Q: How does a binder grip a sheet where small glycine and alanine residues lie among polar and charged side chains? The target is the putative type IV secretion lipoprotein VirB7 from a Cyclobacteriaceae bacterium: MRKIFLFFMATILLAACSSTQKTTTAKKAPTPEGQWEYSITDTPEGNFSGIMTVSKNGENYTASLNANGNDLPFESFNWNEDEKKATGELYYSGTSVQFQAAMNEDQMEGGLAAMGMVFPFKAMRKK

The starting minibinder is: ESPADKILKLFKKLAKEKGLEGKTPFAFKFKDGTIVILVKRNGKWYKLRIENDSDDLNVYDEEEVEEKILEFIDEILQ

Structure prediction before any mutation:
């Protein structure tokens, strides 16, 4: 019974080795890569919410904010692993916007800064 | 070292001394020399504006900045 069970477990691992086995091997520090449900509050135009998508290409990150089907790409998105802090820049309505947020587990909190104002940002990792 | 980095270091030092540890502060610097510190505590956001009216936007009155930071931390801990 135990030998047959171990054989089946090994067979299952071989069948899914390209995708699932990689996710169970070694624990690595979490990264901002993935999808996030975000909100931005206290802006002159009200509150904004939607999906932030963060992607990694080699050493570089790219990101975008989506609201109501409209994508707003970041001009830059940088990750400081030691501080667990993301920084970036984006353009909205002809204005440069600075972005900073700290990641703690499945949460990001920080702010967006434009025109001498700072607006709270928060996000939860999408499941 | 930038003025925003120096001010953030001072904020972190003073926050630790007054018991406001474990909060991640953010500093945003604007072209006019204004620096805004952003901090969250107990679900509430706090902002401190540090303006620079001098002729050199990289030079700040260190005693005035420290006083503003201490008042800000007291507000957060209130």
């Amino acid at each position: 019974m135990r030998k047959i069970f171990l054989f089946f477990m090994a067979t299952i691992l071989l069948a899914a080795c390209s995708s699932t086995q990689k996710t169970t091997t070694a624990k690595k520090a979490p990264t901002p890569e993935g999808q996030w449900e975000y909100s931005i509050t206290d802006t002159p135009e009200g509150n904004f919410s939607g999906i932030m998508t963060v992607s990694k290409n080699g050493e570089n990150y790219t990101a975008s904010l989506n609201a109501n089907g409209n994508d707003l790409p970041f001009e830059s998105f940088n990750w400081n692993e030691d501080e667990k802090k993301a920084t970036g820049e984006l353009y909205y309505s002809g204005t440069s916007v600075q972005f900073q947020a700290a990641m703690n587990e499945d949460q990001m909190e920080g702010g967006l800064a434009a025109m001498g104002m700072v607006f709270p940002f928060k996000a939860m990792r999408k499941k | 070292e930038s003025p925003a980095d120096k001010i953030l270091k001072l904020f972190k030092k003073l926050a630790k001394e007054k018991g406001l540890e474990g909060k991640t502060p953010f500093a945003f610097k604007f072209k006019d020399g204004t620096i805004v510190i952003l901090v969250k505590r107990n679900g509430k956001w706090y902002k401190l504006r540090i303006e620079n009216d001098s002729d050199d936007l990289n030079v700040y009155d260190e005693e005035e900045v420290e006083e503003k930071i201490l008042e800000f931390i007291d507000e957060i801990l209130q």

A: It must cover nonpolar surface while satisfying nearby polar groups. All structures and outcomes here are computed, not measured.

Q: Binder Phe26 lies against target Gln100 to Ala102, Leu38 against target Val118, and Trp45 against target Pro120. Predict the consequence of F26I/L38Y/W45F for engagement.

A: Probably much weaker engagement, with no reliable pose. Shrinking two aromatics while enlarging Leu38 may spoil the fit.

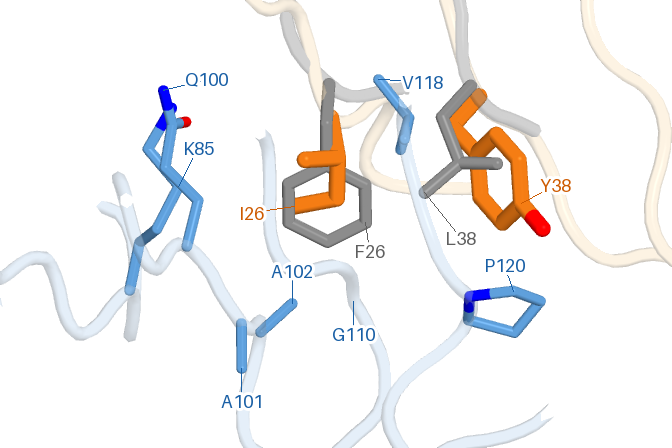
F26I/L38Y near target Gln100, Ala102 and Val118, with old side chains gray, new ones orange and target residues blue. Throughout, dashed lines are the polar contacts of just the one model drawn; the discussion ignores those that don't recur across predictions.

Q: Binder Lys47 hydrogen-bonds to the backbone of target Val118. What does changing it alongside those aromatics, in F26Q/W45A/K47I, do to the complex?

A: It is predicted to weaken it greatly, leaving the placement uncertain. Removing two rings and a hydrogen-bond donor probably strips away too much.

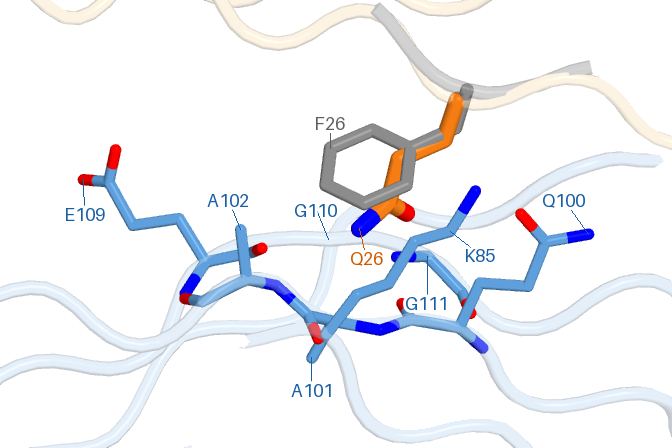
F26Q overlaid on the earlier pose, near target Gln100 and Ala102.

Q: Binder Phe30 covers target Ala113, Ala114 and Gly116 to Val118. Is replacing it and Phe26, in F26L/F30I, deleterious to binding?

A: Yes, severely so in the prediction, and no dependable complex emerges. Branched side chains may cover this surface less well than flat rings.

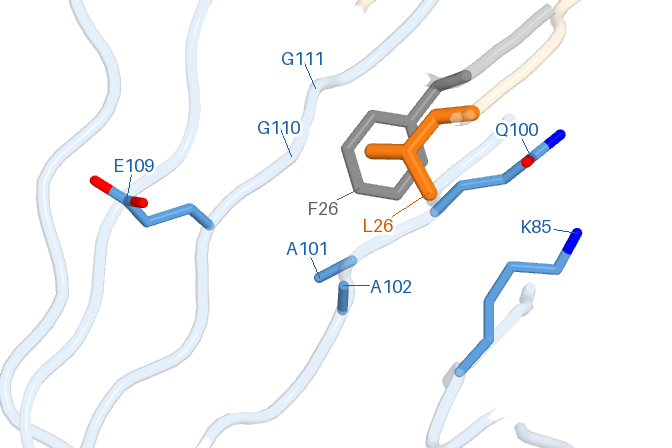
F26L beside target Lys85, Gln100 and Ala102.

Q: Like Lys47, binder Arg49 bonds to target backbone, at Gly116. Which direction does binding move with K47N/R49E?

A: Predicted binding moves sharply downward, without a settled pose. Asparagine may be too short, and glutamate cannot donate a hydrogen bond to a carbonyl.

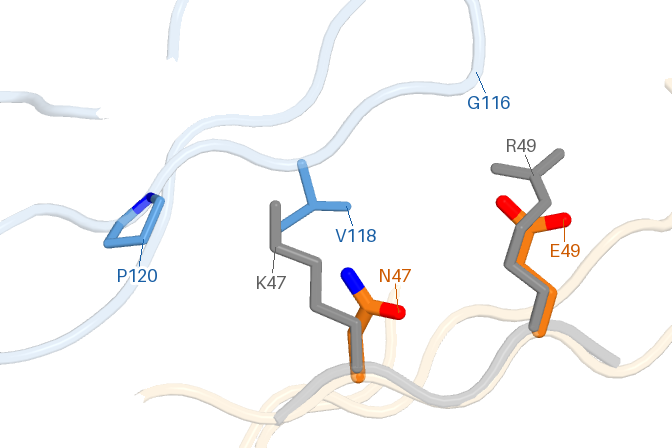
K47N/R49E overlaid on the earlier pose, near target Gly116 and Val118.

Q: Binder Phe28, beside Phe30 on the first strand, rests on target Gln100, Gly111, Ala113 and Val118. Would F28L/F30M be a gain or a loss?

A: A large predicted loss, with no trustworthy contacts. The rings plausibly fill space above small target residues.

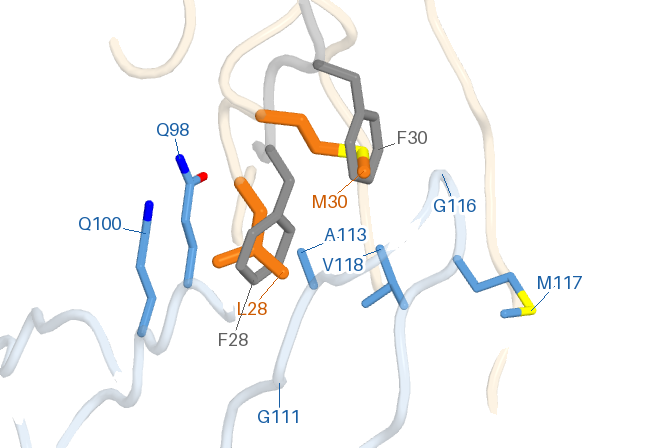
F28L/F30M near target Gly111, Ala113 and Met117.

Q: Binder Phe26 and Phe28 share target Gln100, while Leu38 meets target Val118. Predict the consequence of F26Y/F28M/L38I.

A: Probably far weaker engagement. The pose is unresolved, so contacts cannot explain which of these mild-looking substitutions matters.

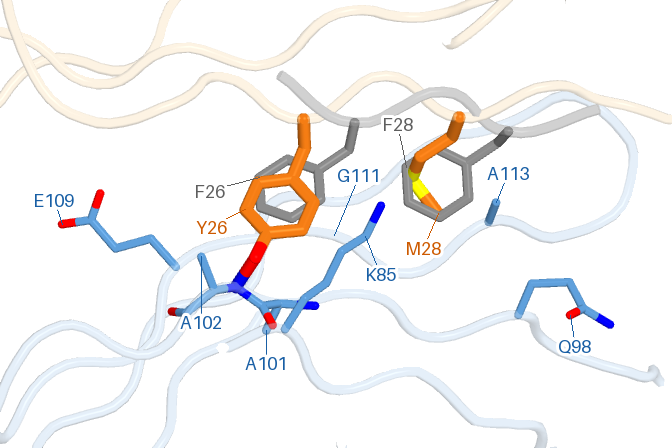
F26Y/F28M near target Ala102, Gly111 and Ala113.

Q: Binder Ala27 makes a backbone hydrogen bond to target Gln100, and Phe30 covers the turn around target Gly116. What does A27S/F30R do to the complex?

A: It weakens the modelled complex drastically, leaving no clear arrangement. A charge may be unwelcome on that largely nonpolar patch, though serine could contribute.

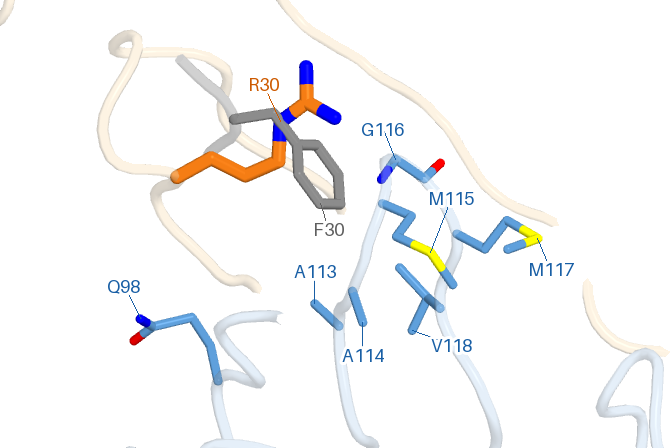
F30R near target Ala113, Gly116 and Met117.

Q: Binder Ala27 and Phe28 both contact target Gln100. Is A27S/F28Y deleterious?

A: Yes, predicted binding falls steeply, and the docking is uncertain. Each substitution adds a hydroxyl, which may be costly to bury without a partner.

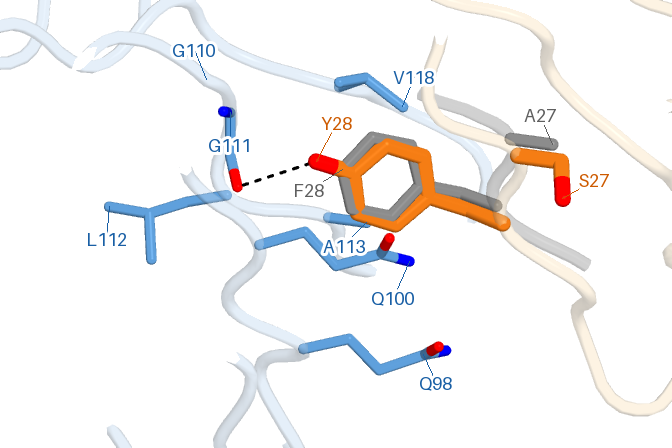
A27S/F28Y near target Gln100, Gly111 and Ala113.

Q: Binder Lys40 forms a salt bridge with target Glu109, and Trp45 touches target Glu109, Gly110 and Pro120. Which direction does binding move with K40I/W45Y?

A: Strongly upward in the prediction, making this design the current lead. Ile40 packs against target Glu109 and Gly110, while Tyr45 meets target Pro120 and Lys122 and hydrogen-bonds to the Phe121 backbone. Binder Leu38 shifts from target Val118 to Gly110, and binder Thr24 leaves target Ala102. The new packing and bond may outweigh the salt bridge, but neither substitution is isolated.

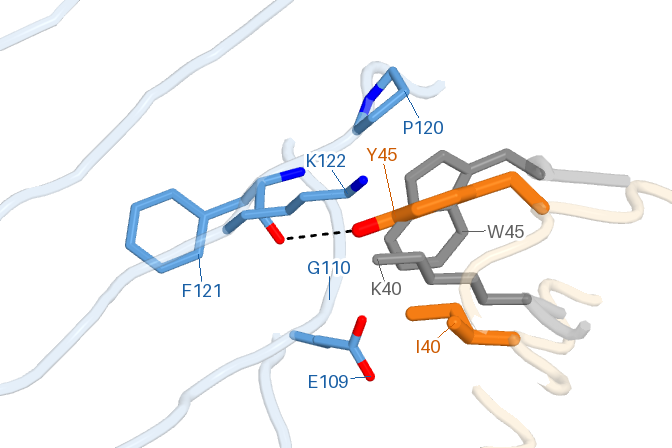
K40I/W45Y near target Glu109, Pro120, Phe121 and Lys122.

Q: Binder Ala27 and Lys29 make backbone bonds to target Gln100 and Gln98, and Val36 touches target Val118. On the new lead, would A27G/K29L/V36I be a gain or a loss?

A: A heavy predicted loss, with no credible pose. Glycine's flexibility may loosen the pairing strand.

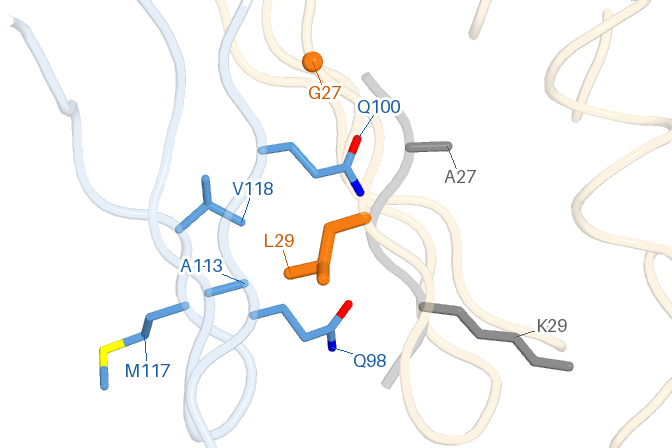
A27G/K29L overlaid on the earlier pose, near target Gln98 and Gln100.

Q: Binder Phe26 also reaches target Lys85, Tyr45 bonds to target Phe121, and Ile69, on the second helix, has no steady contact. Predict the consequence of F26M/Y45E/I69L.

A: Probably much weaker engagement. Met26 loses target Lys85, and Glu45 trades the backbone bond for a salt bridge with target Lys122, which apparently does not compensate.

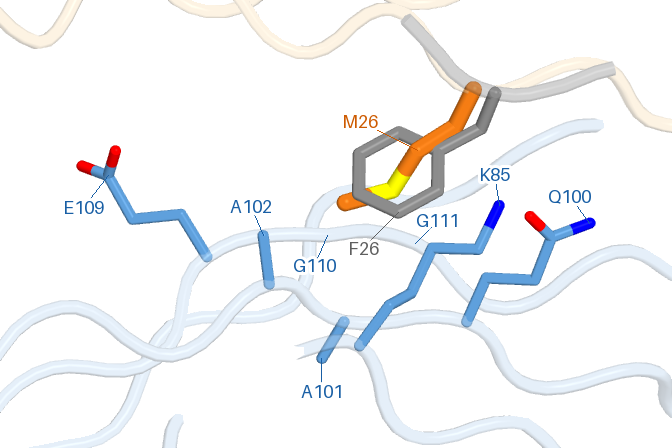
F26M near target Lys85, Gln100 and Ala102.

Q: Binder Lys29 pairs with target Gln98, Val36 meets target Val118, and loop residue Asn52 has no steady partner. What does K29L/V36I/N52P do to the complex?

A: It is predicted to strengthen it, and this becomes the current lead. Leu29 keeps the backbone bond, and Ile36 touches target Met117 and Val118, while binder Phe30 leaves the latter. Extra packing or a stiffer loop may help. Since K29L/V36I fares badly with A27G, either glycine hurts, proline helps, or both.

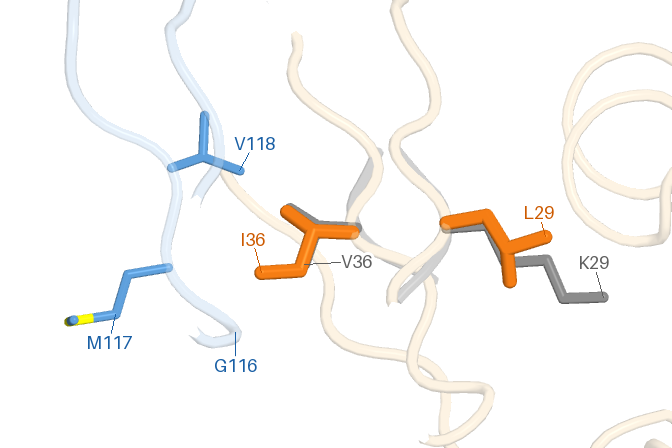
K29L/V36I with target Gly116, Met117 and Val118.

Q: In this lead, Ile40 rests on target Glu109 and Gly110, and Arg49 bonds to target Gly116. Is I40N/R49E deleterious?

A: Yes, markedly so by prediction, with no well-defined complex. Lost nonpolar packing and a lost donor are both plausible causes.

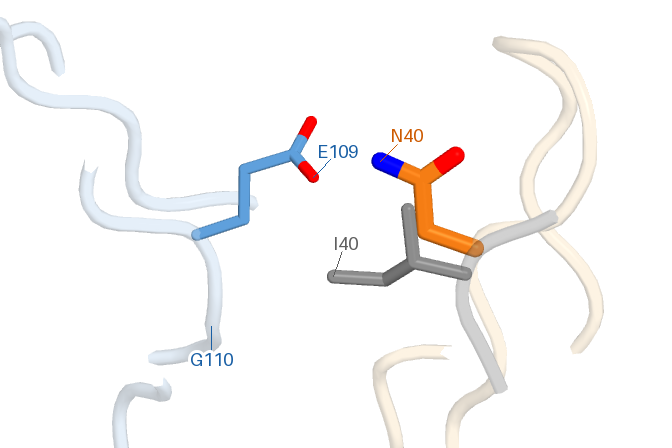
I40N overlaid on the earlier pose, near target Glu109 and Gly110.

Q: Binder Phe28 covers target Gly111 and Ala113, and Ile40 covers target Gly110. Which direction does binding move with F28M/I40V?

A: Far downward, as modelled, and the placement is unreliable. Losing a ring and shortening isoleucine may leave gaps over the glycines.

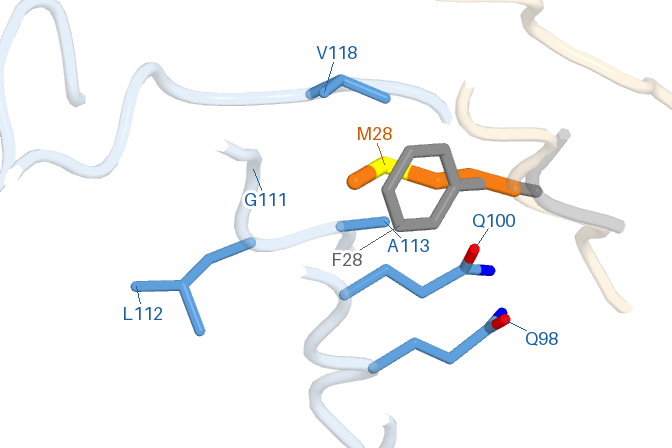
F28M overlaid on the earlier pose, near target Gly111 and Ala113.

Q: Binder Ala27 pairs with target Gln100, and Phe30 now spans target Ala113 to Met117. Would A27G/F30M be a gain or a loss?

A: A large computed loss, without a convincing pose. A looser strand and poorer coverage of the turn could both contribute.

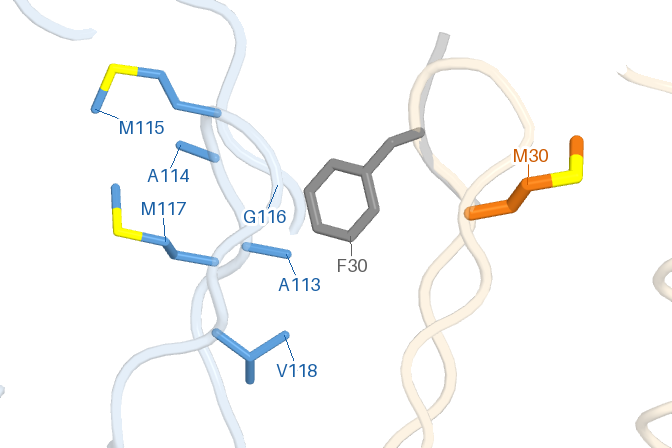
F30M overlaid on the earlier pose, near target Ala113 to Val118.

Q: Binder Thr24, in a loop, now has no lasting contact. Predict the consequence of changing it too, in T24I/A27G/F30M.

A: Probably much weaker engagement than the current lead. Ile24 only grazes target Glu83 and Ala102, and Gly27 keeps its backbone bond. Met30 contacts just target Gly116, suggesting that methionine cannot match the ring's breadth.

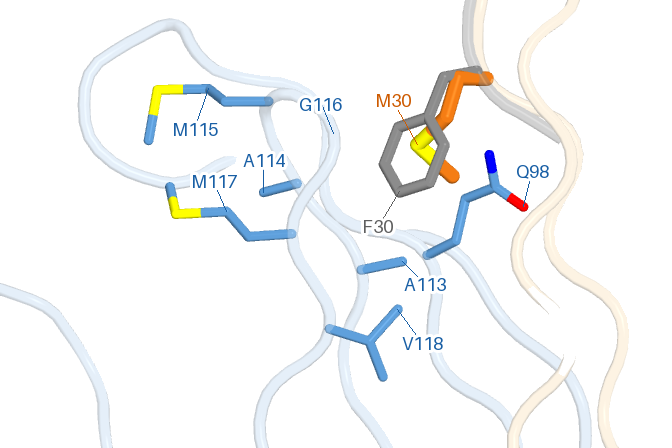
F30M near target Ala113, Gly116 and Met117.

Q: Binder Leu10, on the first helix, has no steady contact, whereas Ala27 and Arg49 bond to target Gln100 and Gly116. What does L10K/A27G/R49F do to the complex?

A: It is expected to weaken it. Gly27 retains its bond, but Phe49 merely brushes target Gly116, and binder Phe28 and Phe30 lose target Gly111 and Met117, respectively. A new bond from binder Tyr45 to the backbone of target Gly110 seems insufficient compensation.

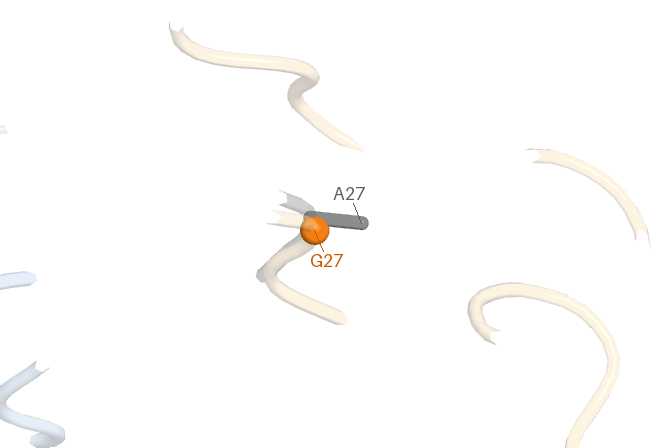
A27G, with no target residue close enough to be drawn.

Q: Binder Thr24 lacks a steady partner, while Phe30 and Arg49 hold the turn around target Gly116. Is T24I/F30M/R49F deleterious?

A: Yes, predicted binding falls. Ile24 meets target Ala102, but Met30 touches only target Gly116, which Phe49 just skims. Binder Lys47 loses its backbone bond, although Tyr45 gains one to target Gly110. A poorer grip on the turn probably dominates.

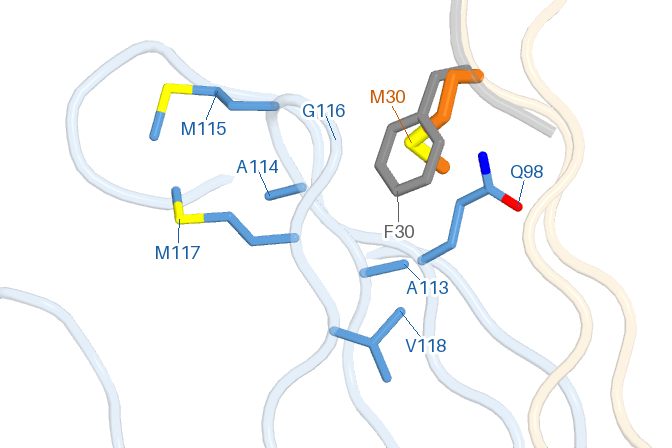
F30M beside target Ala113 to Val118.

Q: Which design is best overall?

A: The one carrying K29L/V36I/K40I/W45Y/N52P, with a confidently modelled interface and far better predicted binding than the start: ESPADKILKLFKKLAKEKGLEGKTPFAFLFKDGTIIILVIRNGKYYKLRIEPDSDDLNVYDEEEVEEKILEFIDEILQ

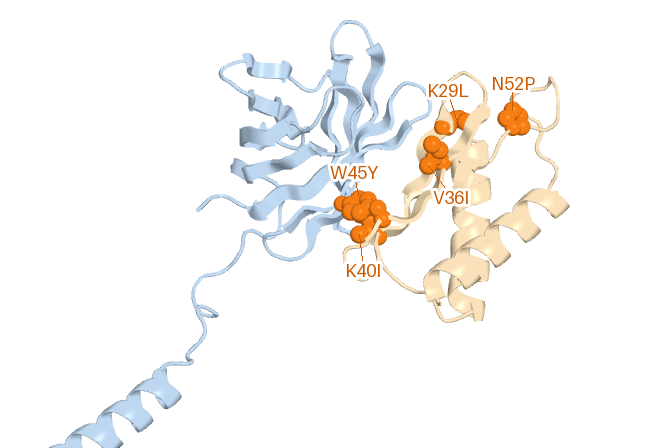
The final complex, with target pale blue, binder pale orange and substituted side chains as orange spheres.

Q: What does this target want from a binder?

A: The predictions favor a strand that pairs with target Gln98 and Gln100 through backbone bonds at binder positions 29 and 27, laying Phe26, Phe28 and Phe30 over small target residues. Beside it, they favor aliphatic packing from binder Ile36, Leu38 and Ile40, and side chains able to hydrogen-bond to target backbone: Tyr45, Lys47 and Arg49.

Because substitutions come in groups, individual blame is uncertain. Still, the predictions argue against replacing those phenylalanines, putting glycine or serine at binder position 27, placing glutamate at 45, or giving up the long donors at 47 and 49.